Target, 3-isopropylmalate dehydratase from Comamonadaceae (possibly one domain of it): MSALVELRGPAAAMLSPNINTDIIAPLVRAPDGMQPAGIRSDAELAQRLFGPWRYDGTGADQPEFVLNQAPFRQARFLLAGPNFACGSSRETAATMLKAFGIRCVIAPSFGQIFQDNCFRNHMLALVLDFETVQHLGALAASGADFLLDVERSALVAPDGSEYLFALPSFRQTMLLRGEDEVAVTLRRADQISVFQQSAKARRPWEWPAVVR

Starting binder, a 68-residue minibinder: SRKYSEEEIEELLKKFRDLIDVLLEEEDDEFASFVLSTAKGIAKNTKFYDEYEEMKKRVEEVFERRRQ

Here is the predicted structure of the unmutated complex.
């Protein structure tokens, strides 16, 4: 597990609406053709990211695609249009982005499951209105760094401007601690259980033995 | 992702059910939905999927009551 506390680097801009999971995370069949190919490594995940746009029909890099250009080959952020990652709920849309180095995606809206898959992989899927995302895209074009500070819930654009955002406390803590979803849930559940057990020990007459 | 024994899954789902009830009372609907999604992942393809479905129905009933 790898916590997300701070992120610094270029942002690649892809502001088209409705970029779907078939574009982001194309499926590959196993060499024998009998079942879907298993993805064995971060290098394989990173190589497959955006395959339909990233490579031409011969498998060579499409030179005009932003992730094939310096410095965006090292992008840490993705700026996207509305309904990013629409289509299927496949987790590989998040894991391929992460394997490439992208830990934060910023868009006006996301496909229904994608945000949860990002958090499960300790990535931030941040919603900002489309006008703001377009402005950030213009700033990103220079290749200068963005900065994400998860503890302060702040995104800093290359011109030094700050964009404050809000996350539910459990999501922020999940990112900061690098906890998986079961660990986050159990920590909260165990805190409640400890409180109830301590209250029962001090004042047993207030806690009837009834199972809900 | 970690694999859990049937006994561990049963214990986790019991804790998650109790937590969901607390979160619904606190009106922390986003965290309650997150816990429900986590429960689905644990219970999927196990004999405990019916317990997840019961938790799902309970959450949906609370959300429906609040919309009225």
């Amino acid at each position: 597990m790898s916590a997300l506390v701070e992120l610094r680097g270029p942002a690649a801009a892809m502001l088209s609406p409705n970029i779907n999971t078939d574009i982001i995370a194309p499926l590959v069949r196993a060499p024998d053709g009998m079942q879907p190919a298993g993805i064995r490594s971060d290098a394989e995940l990173a190589q497959r990211l955006f395959g339909p746009w990233r490579y031409d029909g011969t498998g060579a890099d499409q030179p005009e695609f932003v992730l094939n250009q310096a410095p965006f080959r090292q992008a840490r952020f993705l700026l996207a249009g509305p309904n990013f990652a629409c289509g299927s709920s496949r987790e590989t849309a998040a894991t391929m982005l992460k394997a490439f180095g992208i830990r934060c995606v910023i868009a006006p809206s996301f496909g229904q499951i994608f945000q949860d898959n990002c958090f499960r992989n300790h990535m931030l899927a941040l919603v900002l209105d489309f006008e703001t995302v377009q402005h950030l895209g213009a700033l990103a074009a220079s290749g200068a760094d963005f900065l994400l500070d998860v503890e302060r819930s702040a995104l800093v654009a290359p011109d030094g401007s700050e964009y404050l955002f809000a996350l539910p406390s459990f999501r922020q803590t999940m990112l900061l601690r690098g906890e998986d979803e079961v660990a986050v849930t159990l920590r909260r559940a165990d805190q409640i259980s400890v409180f109830q057990q301590s209250a029962k020990a001090r004042r047993p007459w207030e806690w009837p033995a009834v199972v809900r | 992702s970690r694999k859990y024994s049937e006994e561990e899954i049963e214990e986790l789902l019991k804790k998650f059910r109790d937590l969901i009830d607390v979160l619904l009372e606190e009106e922390d609907d986003e965290f309650a939905s997150f816990v429900l999604s986590t429960a689905k992942g644990i219970a999927k393809n196990t004999k405990f999927y019916d317990e997840y479905e019961e938790m799902k129905k309970r959450v949906e009933e609370v959300f429906e009551r609040r919309r009225q």

The site is mostly helical. It combines a largely nonpolar surface (target Pro168, Phe170, Met174, Val182, Val184, Thr185, Leu186, Ala189 and Ile192) with charged residues (target Arg120, Arg171, Glu181, Arg188 and Asp190). The binder meets it mainly with its first two helices. All structures and binding effects here are computed, not observed.

What happens when the starting binder receives L19W+L23E?

The variant ranks far lower. In helix 1, binder Leu19 lies against target Thr185, Arg188 and Ala189, whereas tryptophan keeps only Ala189, perhaps being too bulky to settle there. Binder Leu23 only grazes Arg188; as glutamate it meets target Ile192 and hydrogen-bonds to Gln196. Binder Lys3 gains a salt bridge to target Asp180, but those from binder Lys15 to Asp190 and binder Glu26 to Arg188 disappear.

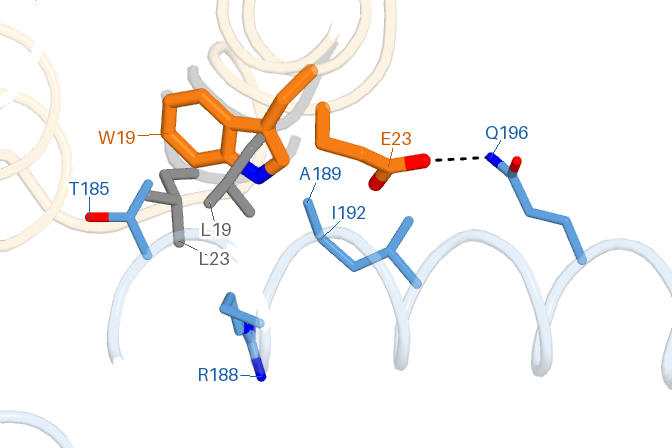
L19W+L23E near target Thr185, Arg188, Ala189, Ile192 and Gln196, with old side chains gray, new ones orange and target residues blue. The close-ups each come from a single predicted structure, whose polar contacts are dashed; the text counts only contacts that most of the models share.

How does Y4S+F31R fare?

It is predicted to be severely damaging, and the binder cannot be placed reliably. Binder Tyr4, in a loop, originally covers target Val182, while Phe31 in helix 2 rests against target Phe170, Val184 and Arg188. Both rings go, and the new arginine may also repel Arg188.

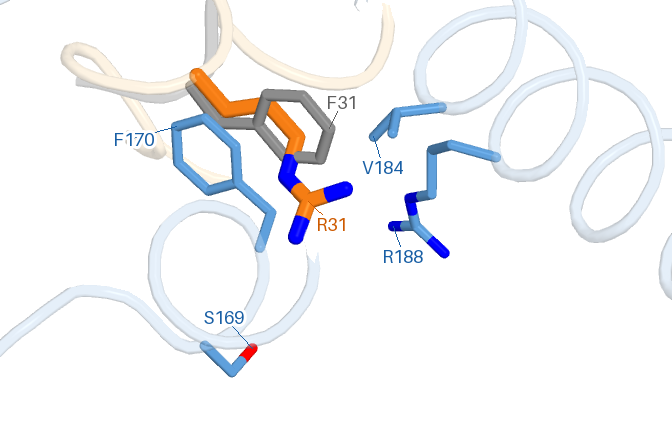
F31R beside target Phe170, Val184 and Arg188.

What about Y4L+L13I?

This variant ranks lower. Binder Leu4 fails to maintain tyrosine's contact with target Val182, and position 13 in helix 1 stays off the target with either residue. The lost ring is a plausible cause, though Ile13 could affect the binder's fold.

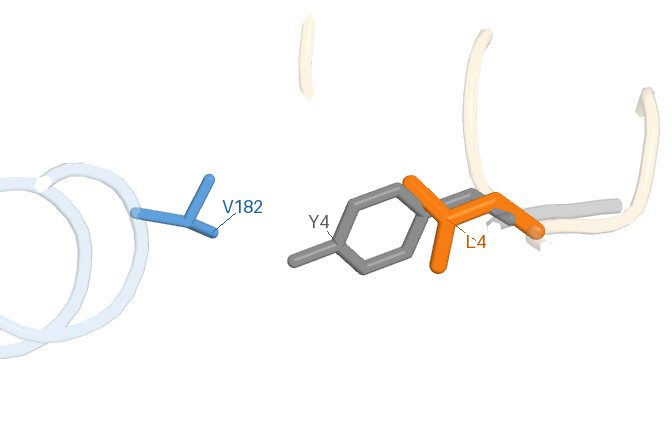
Y4L beside target Val182.

Does Y4W+K15Y change the picture?

The pair is predicted to be tolerated, ranking about level, and is not kept. Binder Trp4 preserves the contact with target Val182. Binder Tyr15 trades lysine's salt bridge to target Asp190 for contacts with Thr185, Leu186, Ala189 and Ile192, including backbone hydrogen bonds to Thr185 and Ala189. The pose shifts, and the new contacts bring no net gain.

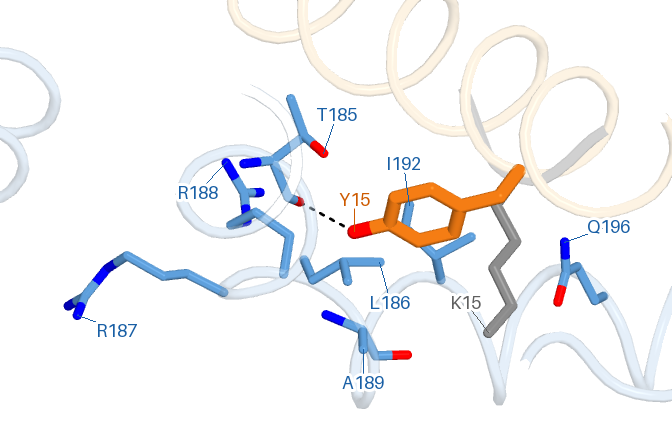
K15Y near target Thr185, Leu186, Ala189 and Ile192, with the old binder laid onto the new pose.

What follows from E30I+V35H in helix 2?

The ranking falls steeply, and no dependable pose emerges. Binder Glu30 had lain along target Pro168 and Phe170 and paired with Arg171, a salt bridge isoleucine cannot make. Histidine is larger and more polar than binder Val35 and may fit poorly against target Thr185.

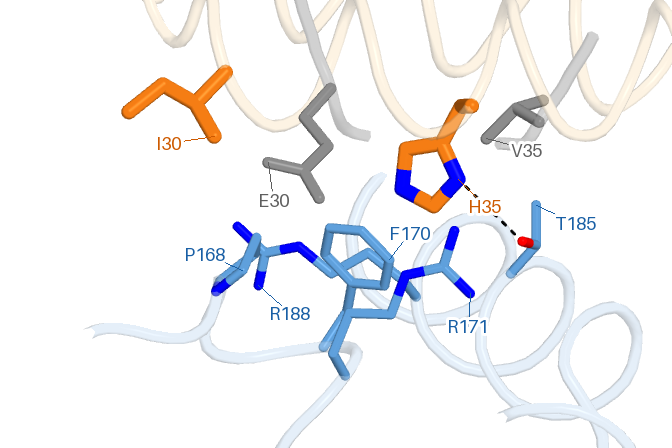
E30I+V35H near target Pro168, Phe170, Arg171 and Thr185.

Where does K15W+E30F land?

It ranks far lower, with the binder's placement uncertain. Aromatic rings replace the charges that tied binder Lys15 to target Asp190 and binder Glu30 to target Arg171. Since the Tyr15 variant gave up the former bridge without an overall penalty, Glu30 is the likelier loss, though tryptophan's bulk may contribute.

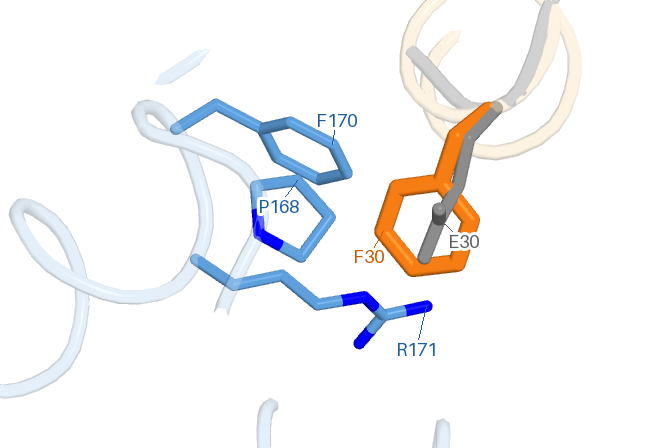
E30F near target Pro168, Phe170 and Arg171, with the variant laid onto the earlier design's pose.

What does G41R+I42L do in helix 2?

It is predicted to be advantageous and becomes the current lead. Binder Gly41 had no lasting contact; arginine reaches target Glu91 and Glu181 to form salt bridges, and lies against Arg120 despite their like charges. Binder Leu42 settles onto target Val182, which isoleucine only brushed, while binder Thr38 leaves it. Charge pairing and closer packing could both help, as could replacing a flexible glycine within a helix.

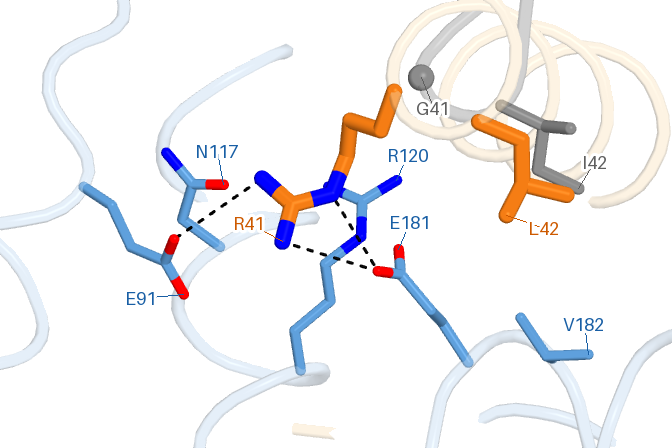
G41R+I42L near target Glu91, Arg120, Glu181 and Val182.

How does the current lead respond to F31L+F34I?

The variant ranks far lower and yields no trustworthy pose. In the current lead, binder Phe31 touches target Phe170 and Arg188, and binder Phe34 spans target Asp116, Arg120, Phe170, Met174 and Glu181. The replacements are still hydrophobic, which suggests that the size or flat shape of one or both rings matters.

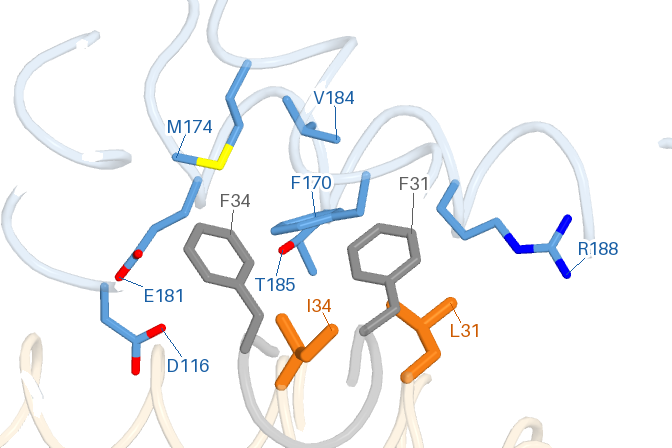
F31L+F34I near target Phe170, Met174, Glu181 and Arg188.

What comes of F16L+R41S?

The predicted effect is strongly damaging. In helix 1, binder Leu16 scarcely reaches target Thr185, which phenylalanine covered. Binder Ser41 only skims target Glu181, giving up arginine's salt bridges and its contact with Arg120. Added contacts from binder Phe34 to target Val184 and Thr185, and from binder Thr38 to Val182, apparently cannot compensate for the shorter side chains.

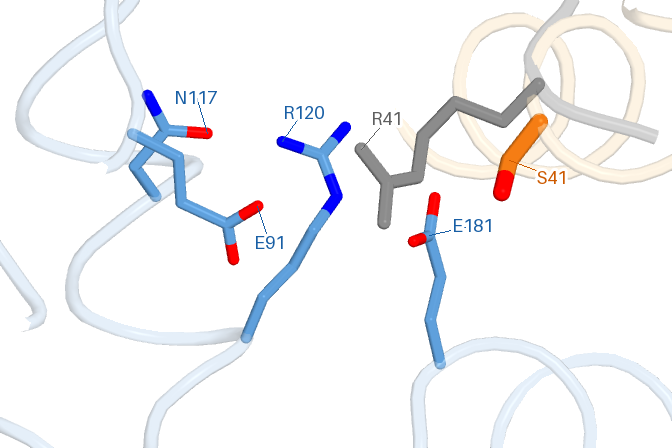
R41S near target Glu91, Arg120 and Glu181.

And R17N+L23A, both in helix 1?

This pair ranks lower. Binder position 17 is off the interface before and after, and Ala23 loses leucine's faint touch on target Arg188. Binder Leu19 also leaves Arg188, although binder Asp28 gains a salt bridge to it, and binder Phe34 and Thr38 reach target Val184 and Val182, respectively. These mixed changes do not clearly explain the drop.

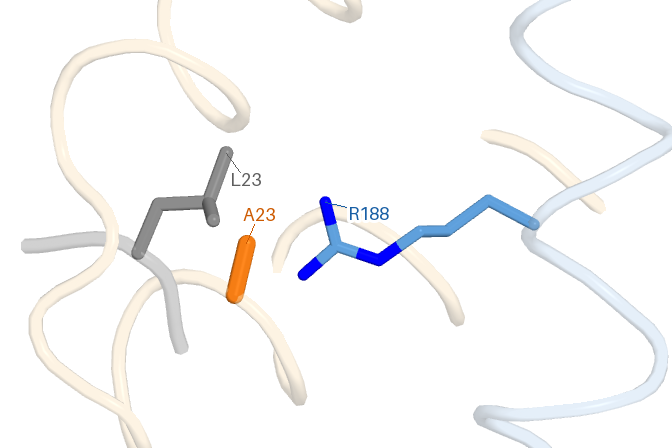
L23A beside target Arg188.

What is the effect of L12I+V59I?

The edits are predicted to be tolerated, and the current lead stays. Binder Ile12 in helix 1 meets target Val182 and Leu186 as leucine does, a similar nonpolar group in the same place. Position 59, in helix 3, remains off the target. Extra contacts from binder Phe16 to Leu186 and binder Thr38 to Val182 leave the ranking about the same.

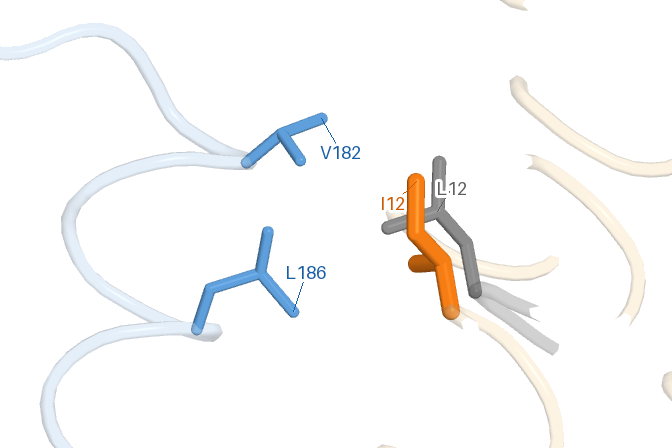
L12I beside target Val182 and Leu186.

How does D28E+T38V compare?

It ranks higher and takes over as the current lead. In the loop before helix 2, binder Glu28 forms a salt bridge with target Arg188, which the shorter aspartate did not hold in the previous lead. Binder Val38 keeps threonine's contact with target Glu181, with a methyl replacing the hydroxyl. Binder Phe34 gains target Val184, while binder Arg41 loses packing against Glu181 but keeps that salt bridge. Glutamate's reach may help, but neither edit is tested alone.

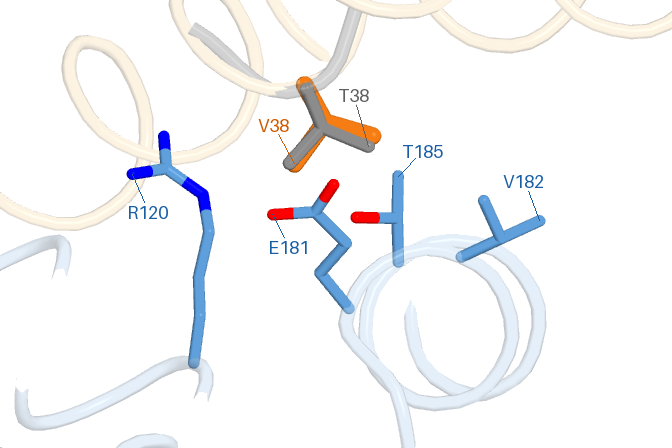
T38V near target Arg120, Glu181, Val182 and Thr185.

What results from E26R+S33E?

The ranking is essentially unchanged, and the edits are not kept. Binder Glu26, in helix 1, now only brushes target Arg188. Arginine there brings like charges together, and binder Leu19 loses its contact with Arg188. Position 33 in helix 2 stays clear of the target. The reversal may cost little because binder Glu28 now partners Arg188.

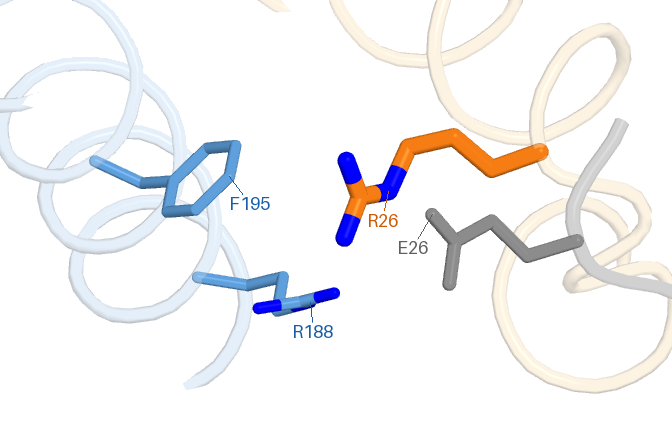
E26R near target Arg188 and Phe195.

Does E8Q+E11R make a difference?

It is predicted to be tolerated, with no clear gain, so the current lead stands. Neither helix 1 position holds a contact with the target before or after, which probably explains why their charges matter little.

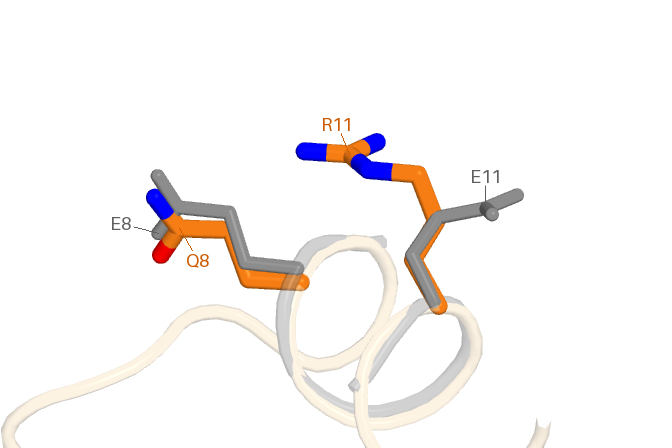
E8Q+E11R, with no target residue close enough to be drawn.

What does E30Y+F31Q bring?

The variant ranks lower. Binder Tyr30 keeps target Pro168 but loses Phe170 and the Arg171 salt bridge. Binder Gln31 retains Phe170 and hydrogen-bonds to target Ser169, but gives up Val184 and Arg188. Binder Glu28 also loses its bridge, and binder Leu19 leaves target Thr185. Binder Lys15 and Phe16 gain target Leu186, and Lys15 pairs with Asp190 again, but this seems too little to offset the losses.

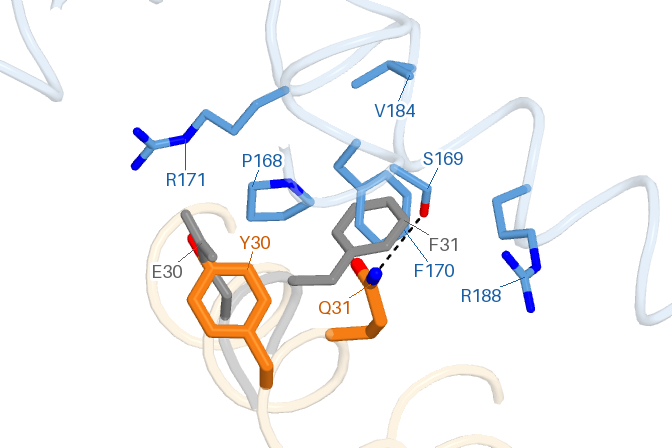
E30Y+F31Q near target Pro168, Ser169, Phe170, Arg171, Val184 and Arg188.

The best design overall carries D28E+T38V+G41R+I42L, ranks higher than the start and has a confidently predicted interface: SRKYSEEEIEELLKKFRDLIDVLLEEEEDEFASFVLSVAKRLAKNTKFYDEYEEMKKRVEEVFERRRQ

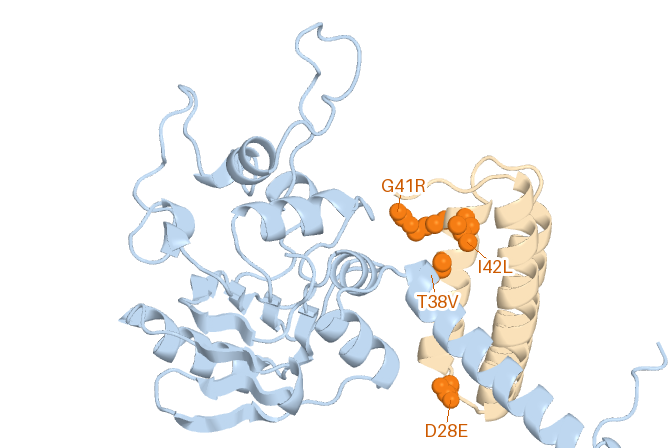
The whole final complex, with the target pale blue, the binder pale orange and side chains that differ from the start as orange spheres.

What does this target want from a binder?

The predictions favor a nonpolar core edged by matched charges, though paired edits leave each residue's share uncertain. At the core are binder Phe31 and Phe34, with aromatic rings over target Phe170 and Val184. Along the target helix, they favor a ring at binder position 4 by Val182, leucine or isoleucine at 12 by Val182 and Leu186, and Phe16, Leu19 and Val35 around Thr185. Binder Val22 adds a contact with target Ile192.

At the edges, the favored pairings are binder Glu30 with target Arg171, binder Glu28 with target Arg188, and binder Arg41 with target Glu181. Binder Val38 and Leu42 accompany the gains, although Leu42 shows no lasting contact in the final complex.

The predictions argue against replacing the central rings with aliphatic or polar side chains, removing the acid at 30, shortening 16 and 41 together, or putting bulky rings at 19 or 35. Extra contacts alone do not ensure a higher rank, and charge changes at binder positions 8, 11, 26 and 33 offer no predicted benefit.